Side-chain replacements in a minibinder against a DUF2268 protein

The target is a DUF2268 domain-containing protein from Roseobacteraceae.

Target sequence: MTDWAIASVSPSVRPFAARIEAAIAVVRFRVAAICDPQPIAFTLKADRIRAIPRFGFGGSCYETDAITLSFDTKSPNVEAHLDETLERTIAHEYHHALRWGGPGYGAKLGAALVSEGLAGHFVRQIYGSPPEPWESALAEEELAPWRAKAFDRFDARDHGHARWFFGADDHPPWLGYTLGYDMIGRYLAVHPDRTALDLAHEPYGEFKSALIG

Starting binder sequence: SSEELAREVESATLDELKEMFERYLKALSADDDDDDDDDDAAEALARALIRTFISRDLRDSLFNFLENYFRGPDDYGRVSALIAEVLRERAR

The two are predicted to dock like this:
């Protein structure tokens, strides 16, 4: 039996728990239409650091069967986004859970680009939604030079995850999310029989040539 | 005040910057917080810290600290938004 269940709830999140549980159920229902989902234990945590300010919450996933949803319960944005926004957040994290069952998120630049890009396209696959703002943060002319740079650094392990994904003097904000989404989109355009779901365990190297193709 | 905070932060050593940032991260990760005035001051401190790390060319130290503090990239939520905000501010 596959089951998505809330394993723990921080006291200040409790007033929202029924609506969060409903969102989890909607996501599970959509995922179950296209695969047999593994069990997921959800932790609903009061944690303002791990919450995205725009939504008042965020998700994290570091294993195949556990997702944490972190809430800034003092933010009015929480109440405003206990809807499809929360569902898309859960779906995004669920794809990370799928990847942990195979190659994992990965430590290399290319692996992170693939993991985030696939998660974004999985949300598109099951919701039909446009990219999130961070997945479309750069115009084509800004993005184009970075494809070659990412190709050259695809196997780099020496970290600038924050530099590549959130920004630096020499890296625009959200570059990695936009580039990863773009790369996977380019891959799917030439492999129309594949989906983010069936690519969940594809090793990151398969996607490298999509940056330059 | 945010001006007093900025002056304190700009004069801080690297170890002091890390300690201040760590206190910020821990305070906002706790369930048993606290009134709204403290939250506004905490946010002003966080912006000043990130701005100072960047302006002193200590960005590698900031990222190394964050990579050691967080379990992984999904943990960056609010911090990623603050970094992006500071970088846009500097680009103007």
């Amino acid at each position: 039996m596959t089951d998505w269940a809330i394993a723990s709830v921080s006291p200040s999140v409790r007033p929202f728990a029924a609506r969060i549980e409903a969102a989890i159920a909607v996501v599970r229902f959509r995922v179950a239409a296209i695969c047999d989902p593994q069990p997921i234990a959800f932790t609903l945590k009061a944690d303002r650091i791990r919450a995205i300010p725009r939504f008042g919450f965020g998700g994290s996933c570091y294993e195949t069967d556990a997702i944490t949803l972190s809430f800034d319960t003092k933010s009015p944005n929480v109440e405003a986004h206990l809807d499809e926004t929360l569902e898309r957040t859960i779906a995004h994290e669920y794809h990370h859970a799928l990847r942990w069952g195979g190659p994992g998120y990965g430590a290399k630049l290319g692996a992170a680009l693939v993991s985030e890009g696939l998660a974004g396209h999985f949300v598109r696959q099951i919701y039909g939604s446009p990219p999130e703002p961070w997945e479309s943060a750069l115009a084509e002319e800004e993005l184009a030079p970075w494809r070659a740079k990412a190709f050259d650094r695809f196997d780099a392990r020496d970290h600038g995850h924050a530099r590549w994904f959130f920004g630096a003097d020499d890296h625009p904000p959200w570059l990695g999310y936009t580039l990863g989404y773009d790369m996977i989109g380019r891959y799917l355009a030439v492999h129309p029989d594949r989906t983010a779901l069936d690519l969940a365990h594809e090793p990151y190297g398969e996607f490298k040539s999509a940056l330059i193709g | 005040s945010s001006e007093e905070l900025a002056r304190e932060v700009e004069s801080a050593t690297l170890d002091e910057l890390k300690e201040m940032f760590e206190r910020y991260l821990k305070a906002l990760s706790a369930d048993d917080d606290d009134d709204d005035d403290d939250d506004d001051a905490a946010e002003a401190l966080a912006r000043a810290l990130i701005r100072t790390f960047i302006s002193r060319d200590l960005r590698d130290s900031l990222f190394n600290f964050l990579e050691n503090y967080f379990r992984g990239p999904d943990d960056y939520g609010r911090v990623s938004a603050l970094i992006a905000e500071v970088l846009r501010e500097r680009a103007r």

All structures and outcomes here are computed predictions, and none has been measured.

Should the binder carry aspartate 31 to glutamate and phenylalanine 63 to tryptophan, its predicted affinity falls sharply. Loop residue Glu31 gains a hydrogen bond to the target's Ser10, while helical Trp63 keeps the target's Arg163 but trades Ala162 for Ala168. The indole may be too bulky here, though these contacts hardly explain so large a loss.

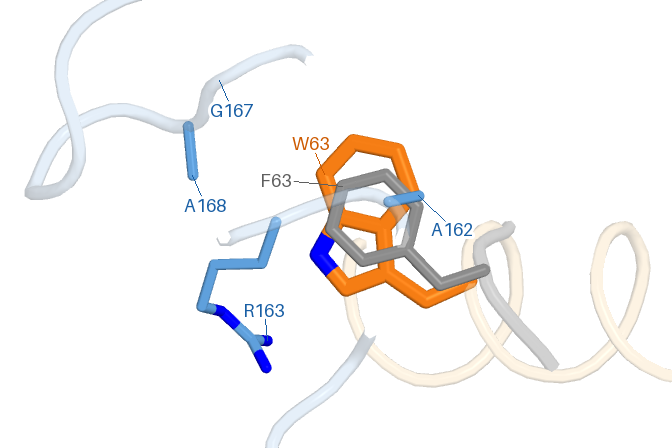
Phenylalanine 63 to tryptophan near the target's Ala162, Arg163 and Ala168, with the old side chain gray, the new one orange and target residues blue. These views use one predicted model apiece and draw its polar contacts as dashes; a bond that most other predictions lack is treated as absent in the text.

Glycine 77 to lysine with alanine 84 to aspartate is likely, relative to the parent, very detrimental to binding. Loop residue Gly77 skims the target's Ile49 to Pro53, and helical Ala84 grazes its Trp174. The variant cannot be placed reliably; either new charged side chain might fit poorly against these largely nonpolar surfaces.

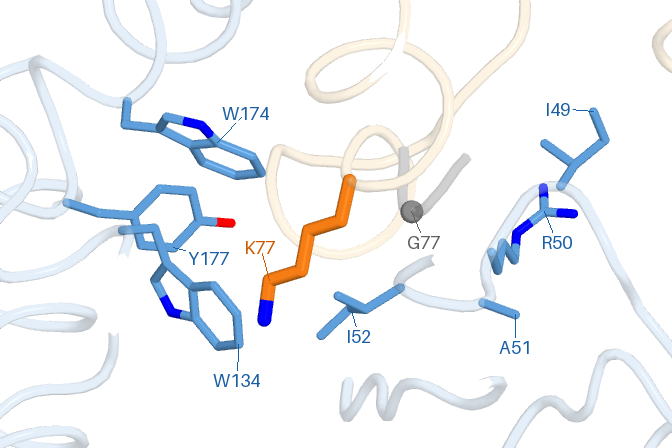
Glycine 77 to lysine near the target's Ile49, Ile52 and Trp174.

With aspartate 35 to asparagine and arginine 78 to aspartate, predicted recognition of the target is far poorer, and the binding mode becomes uncertain. Asp35 is peripheral, but helical Arg78 pairs with the target's Asp72, packs against Ile49 and Pro53, and hydrogen bonds to that loop's backbone. Reversing its charge is the likelier culprit.

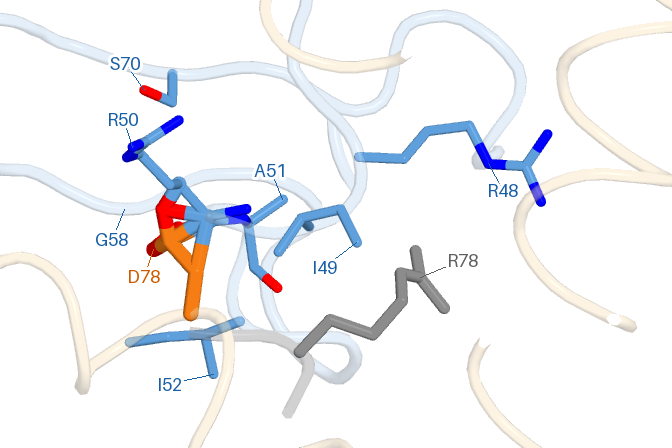
Arginine 78 to aspartate beside the target's Arg48 to Ile52.

Should the binder carry arginine 71 to phenylalanine, its affinity is expected to drop steeply. In the parent, this loop arginine lies against the target's Tyr62 and forms a salt bridge with Glu63. No dependable complex emerges, perhaps because a hydrophobic ring suits this partly polar spot badly.

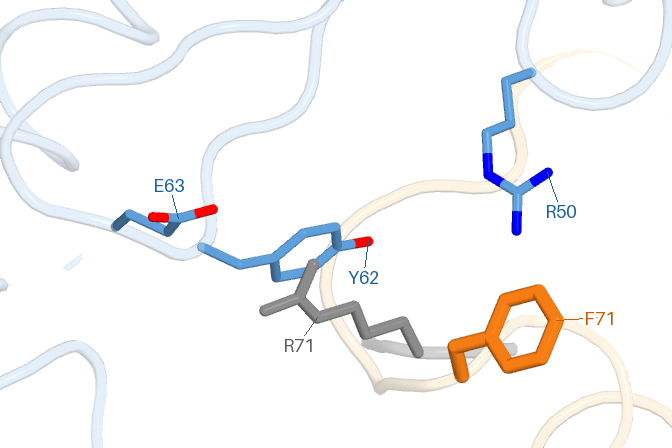
Arginine 71 to phenylalanine with the target's Arg50, Tyr62 and Glu63.

Aspartate 36 to tryptophan with aspartate 74 to leucine is likely very harmful to binding. Asp36 only brushes the target's Lys74, whereas the binder's Asp74, in a loop, touches the target's Ser60 and hydrogen bonds to the Cys61 backbone. Leucine would remove an apparent repulsion from the target's Glu93 and Glu116, yet the docking becomes unreliable, possibly because the polar contact matters more.

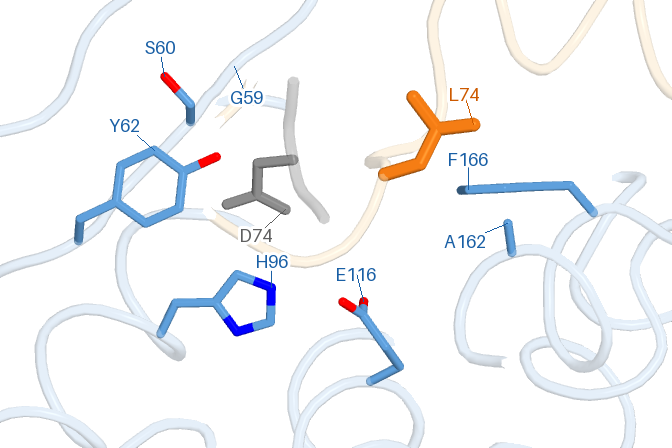
Aspartate 74 to leucine, superposed on the parent's pose, near the target's Ser60, Tyr62 and Glu116.

In the variant with glutamate 67 to leucine and arginine 78 to aspartate, modelled recognition is much weaker, with no clear binding mode. Helical Glu67 scarcely reaches the target's Gly160 and His161. Suspicion again falls on Asp78, which would put a carboxylate where the target's Asp72 had a positive partner.

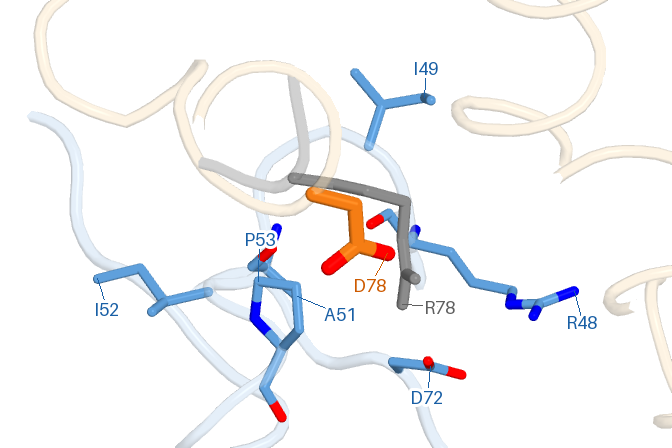
Arginine 78 to aspartate, superposed on the parent's pose, with the target's Ile49, Pro53 and Asp72.

Given leucine 25 to valine and leucine 87 to phenylalanine, the binder's predicted affinity falls a long way. Both positions are helical: Leu25 rests on the target's Ile49, and Leu87 on its Gly167 and Ala168. The complex is no longer well defined; valine may be too short, or the ring too large.

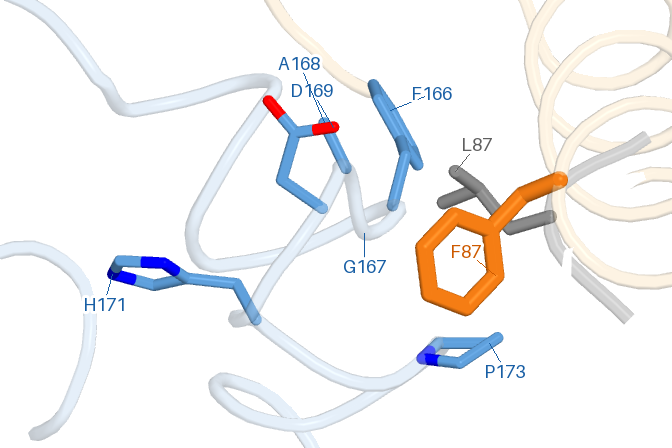
Leucine 87 to phenylalanine near the target's Gly167, Ala168 and Pro173.

Aspartate 34 to serine with proline 73 to leucine is predicted to be strongly detrimental, leaving the orientation in doubt. Asp34 makes a backbone hydrogen bond to the target's Lys74, which serine could in principle keep. Pro73 sits against the target's Tyr105 and His161, and losing its rigid ring may loosen the binder's loop.

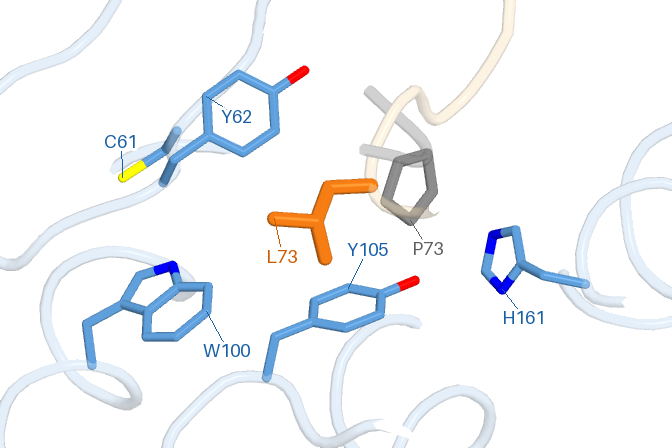
Proline 73 to leucine near the target's Tyr62, Tyr105 and His161.

With arginine 78 to isoleucine and alanine 84 to serine, computed recognition is far worse, and no convincing complex forms. Isoleucine cannot pair with the target's Asp72, and serine brings a hydroxyl toward its Trp174. The binder seems to need arginine's reach and charge, although Arg78 is never replaced alone.

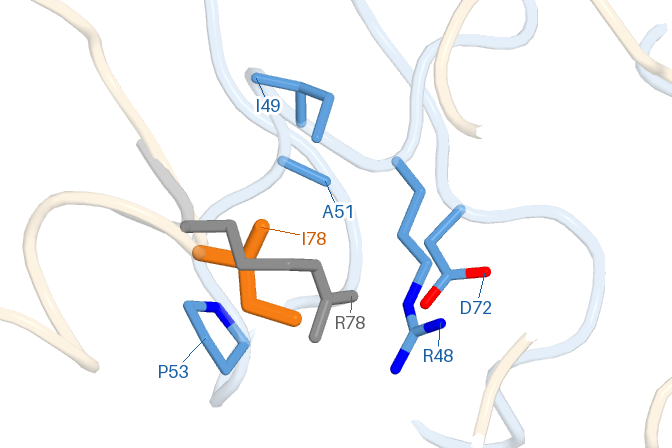
Arginine 78 to isoleucine with the target's Ile49, Pro53 and Asp72.

Should the binder carry serine 29 to arginine and tyrosine 76 to tryptophan, its expected affinity drops heavily. Helical Ser29 hydrogen bonds to the target's Asp47 and Arg50, and loop residue Tyr76 lies on its Ala162 and Phe166. The variant's placement is uncertain. Either enlargement could crowd the interface, and Arg29 might also repel the target's Arg50.

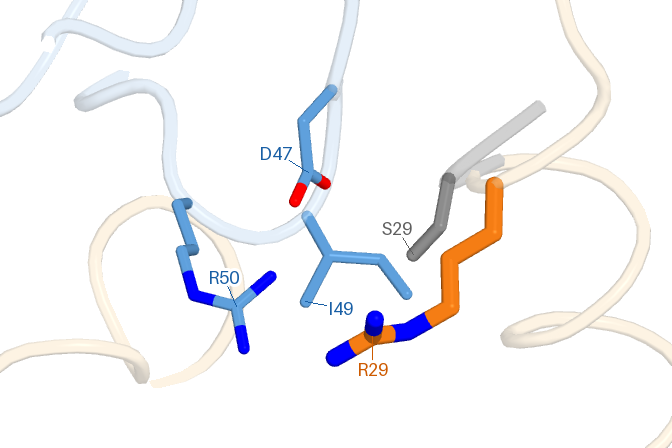
Serine 29 to arginine beside the target's Asp47, Ile49 and Arg50.

Leucine 28 to isoleucine is likely, relative to the parent, very damaging to binding, and yields no trustworthy arrangement. Leu28 packs against the target's Arg48 and Ile49 and shares a backbone hydrogen bond with Arg48. Moving the branch next to the helix backbone keeps the hydrophobicity, so shape is probably what matters.

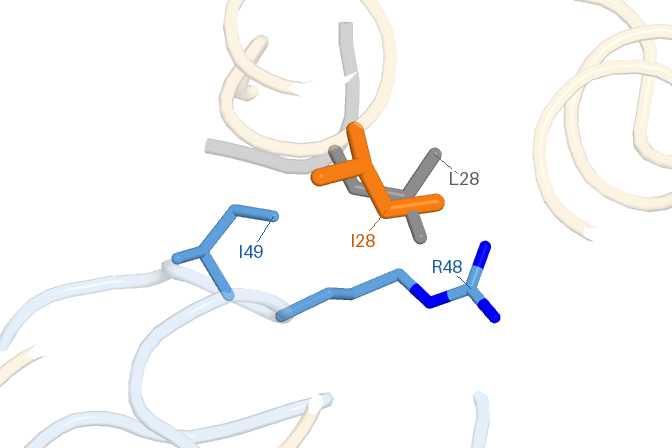
Leucine 28 to isoleucine against the target's Arg48 and Ile49.

In the alanine 81 to glutamate variant, predicted recognition is better. This helical position previously reached only the target's Pro53; glutamate keeps that contact, adds Trp174 and forms a salt bridge with Arg54. Its methylenes appear to supply packing while its tip meets a complementary charge. This variant becomes the parent.

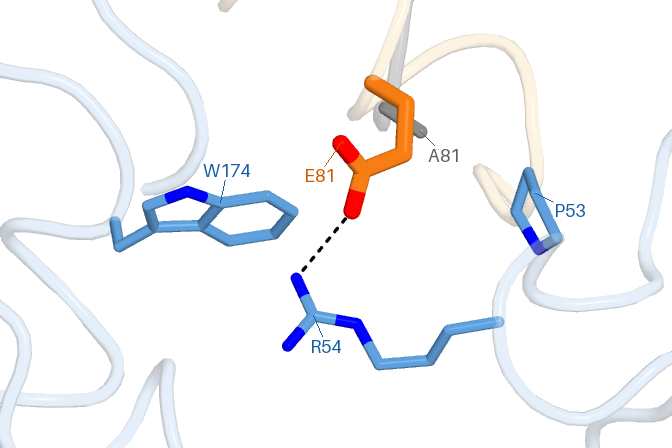
Alanine 81 to glutamate with the target's Pro53, Arg54 and Trp174.

Given serine 80 to glycine and leucine 87 to isoleucine, the binder's predicted affinity rises. Gly80 gives up most of serine's contact with the target's Phe166 and Trp174, while Ile87 keeps Gly167 and Ala168 and adds Pro173. The binder's Val79 and Ile83 also come into contact with the target, suggesting that their helix settles more snugly. Neither replacement can be credited alone, and both carry forward.

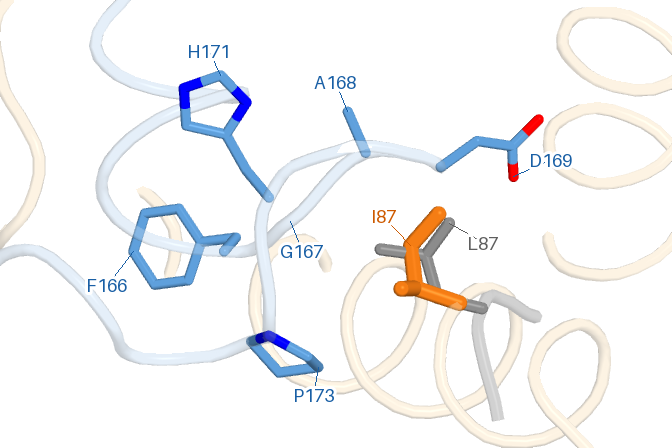
Leucine 87 to isoleucine near the target's Gly167, Ala168 and Pro173.

Phenylalanine 63 to tyrosine with alanine 84 to valine is likely beneficial for binding. Tyr63 stays on the target's Ala162 and Arg163, gives up Ala168 and hydrogen bonds to the Gly167 backbone, using a hydroxyl that tryptophan lacks. Ala84 by now contacts the target's Pro173 and Trp174, and valine extends this to Phe166, plausibly filling a hydrophobic patch ill suited to aspartate or serine. Their contributions cannot be separated, and both join the parent.

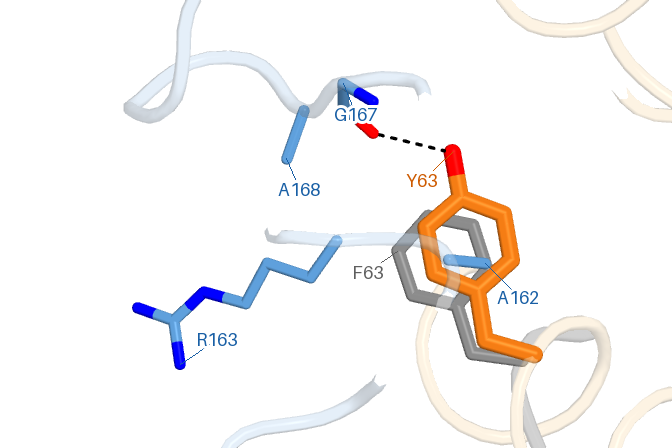
Phenylalanine 63 to tyrosine with the target's Ala162, Arg163 and Gly167.

In the arginine 71 to aspartate variant, modelled recognition is essentially intact. Asp71 still touches the target's Tyr62 but loses the salt bridge to Glu63. That bridge therefore looks dispensable in this parent, and phenylalanine's earlier cost may reflect its bulk or hydrophobicity instead. The parent keeps arginine.

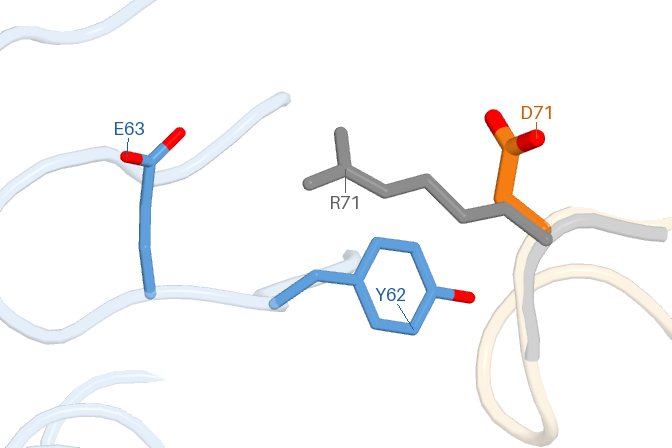
Arginine 71 to aspartate beside the target's Tyr62 and Glu63.

Should the binder carry alanine 30 to serine, its predicted affinity holds about steady. Both residues merely graze the target's Ala46 from a loop, so the hydroxyl seems to have little to engage. The parent is unchanged.

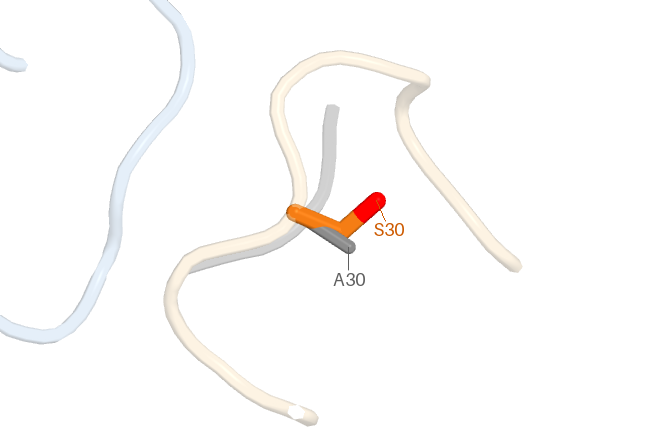
Alanine 30 to serine, with no target residue close enough to draw.

The best design combines Tyr63, Gly80, Glu81, Val84 and Ile87. It has a confidently modelled interface and is predicted to bind far better than the starting binder.

Final binder sequence: SSEELAREVESATLDELKEMFERYLKALSADDDDDDDDDDAAEALARALIRTFISRDLRDSLYNFLENYFRGPDDYGRVGELIVEVIRERAR

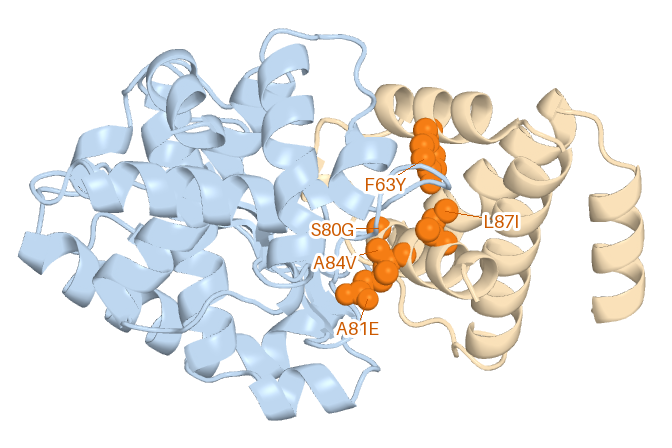
The whole final complex, with the target pale blue, the binder pale orange and the side chains that differ from the start as orange spheres.

Against this target, the predictions favor keeping the binder's Leu25, Leu28 and Arg78 around the target's Arg48 to Pro53 loop, with the arginine reaching the target's Asp72. They also favor preserving the binder's Pro73 to Gly77 loop, where Asp74 and Asp75 hydrogen bond to the target's Cys61 and Tyr62. At binder position 81 they favor glutamate, facing the target's Arg54. Over the target's Phe166 to Trp174 region they favor branched aliphatic side chains at 84 and 87, accompanied by glycine at 80 and tyrosine at 63.

The predictions disfavor isoleucine at binder position 28 and phenylalanine at 71, each costly on its own. On the weaker evidence of paired replacements, they also argue against losing Arg78, larger rings at 63, 76 or 87, and polar side chains at 84.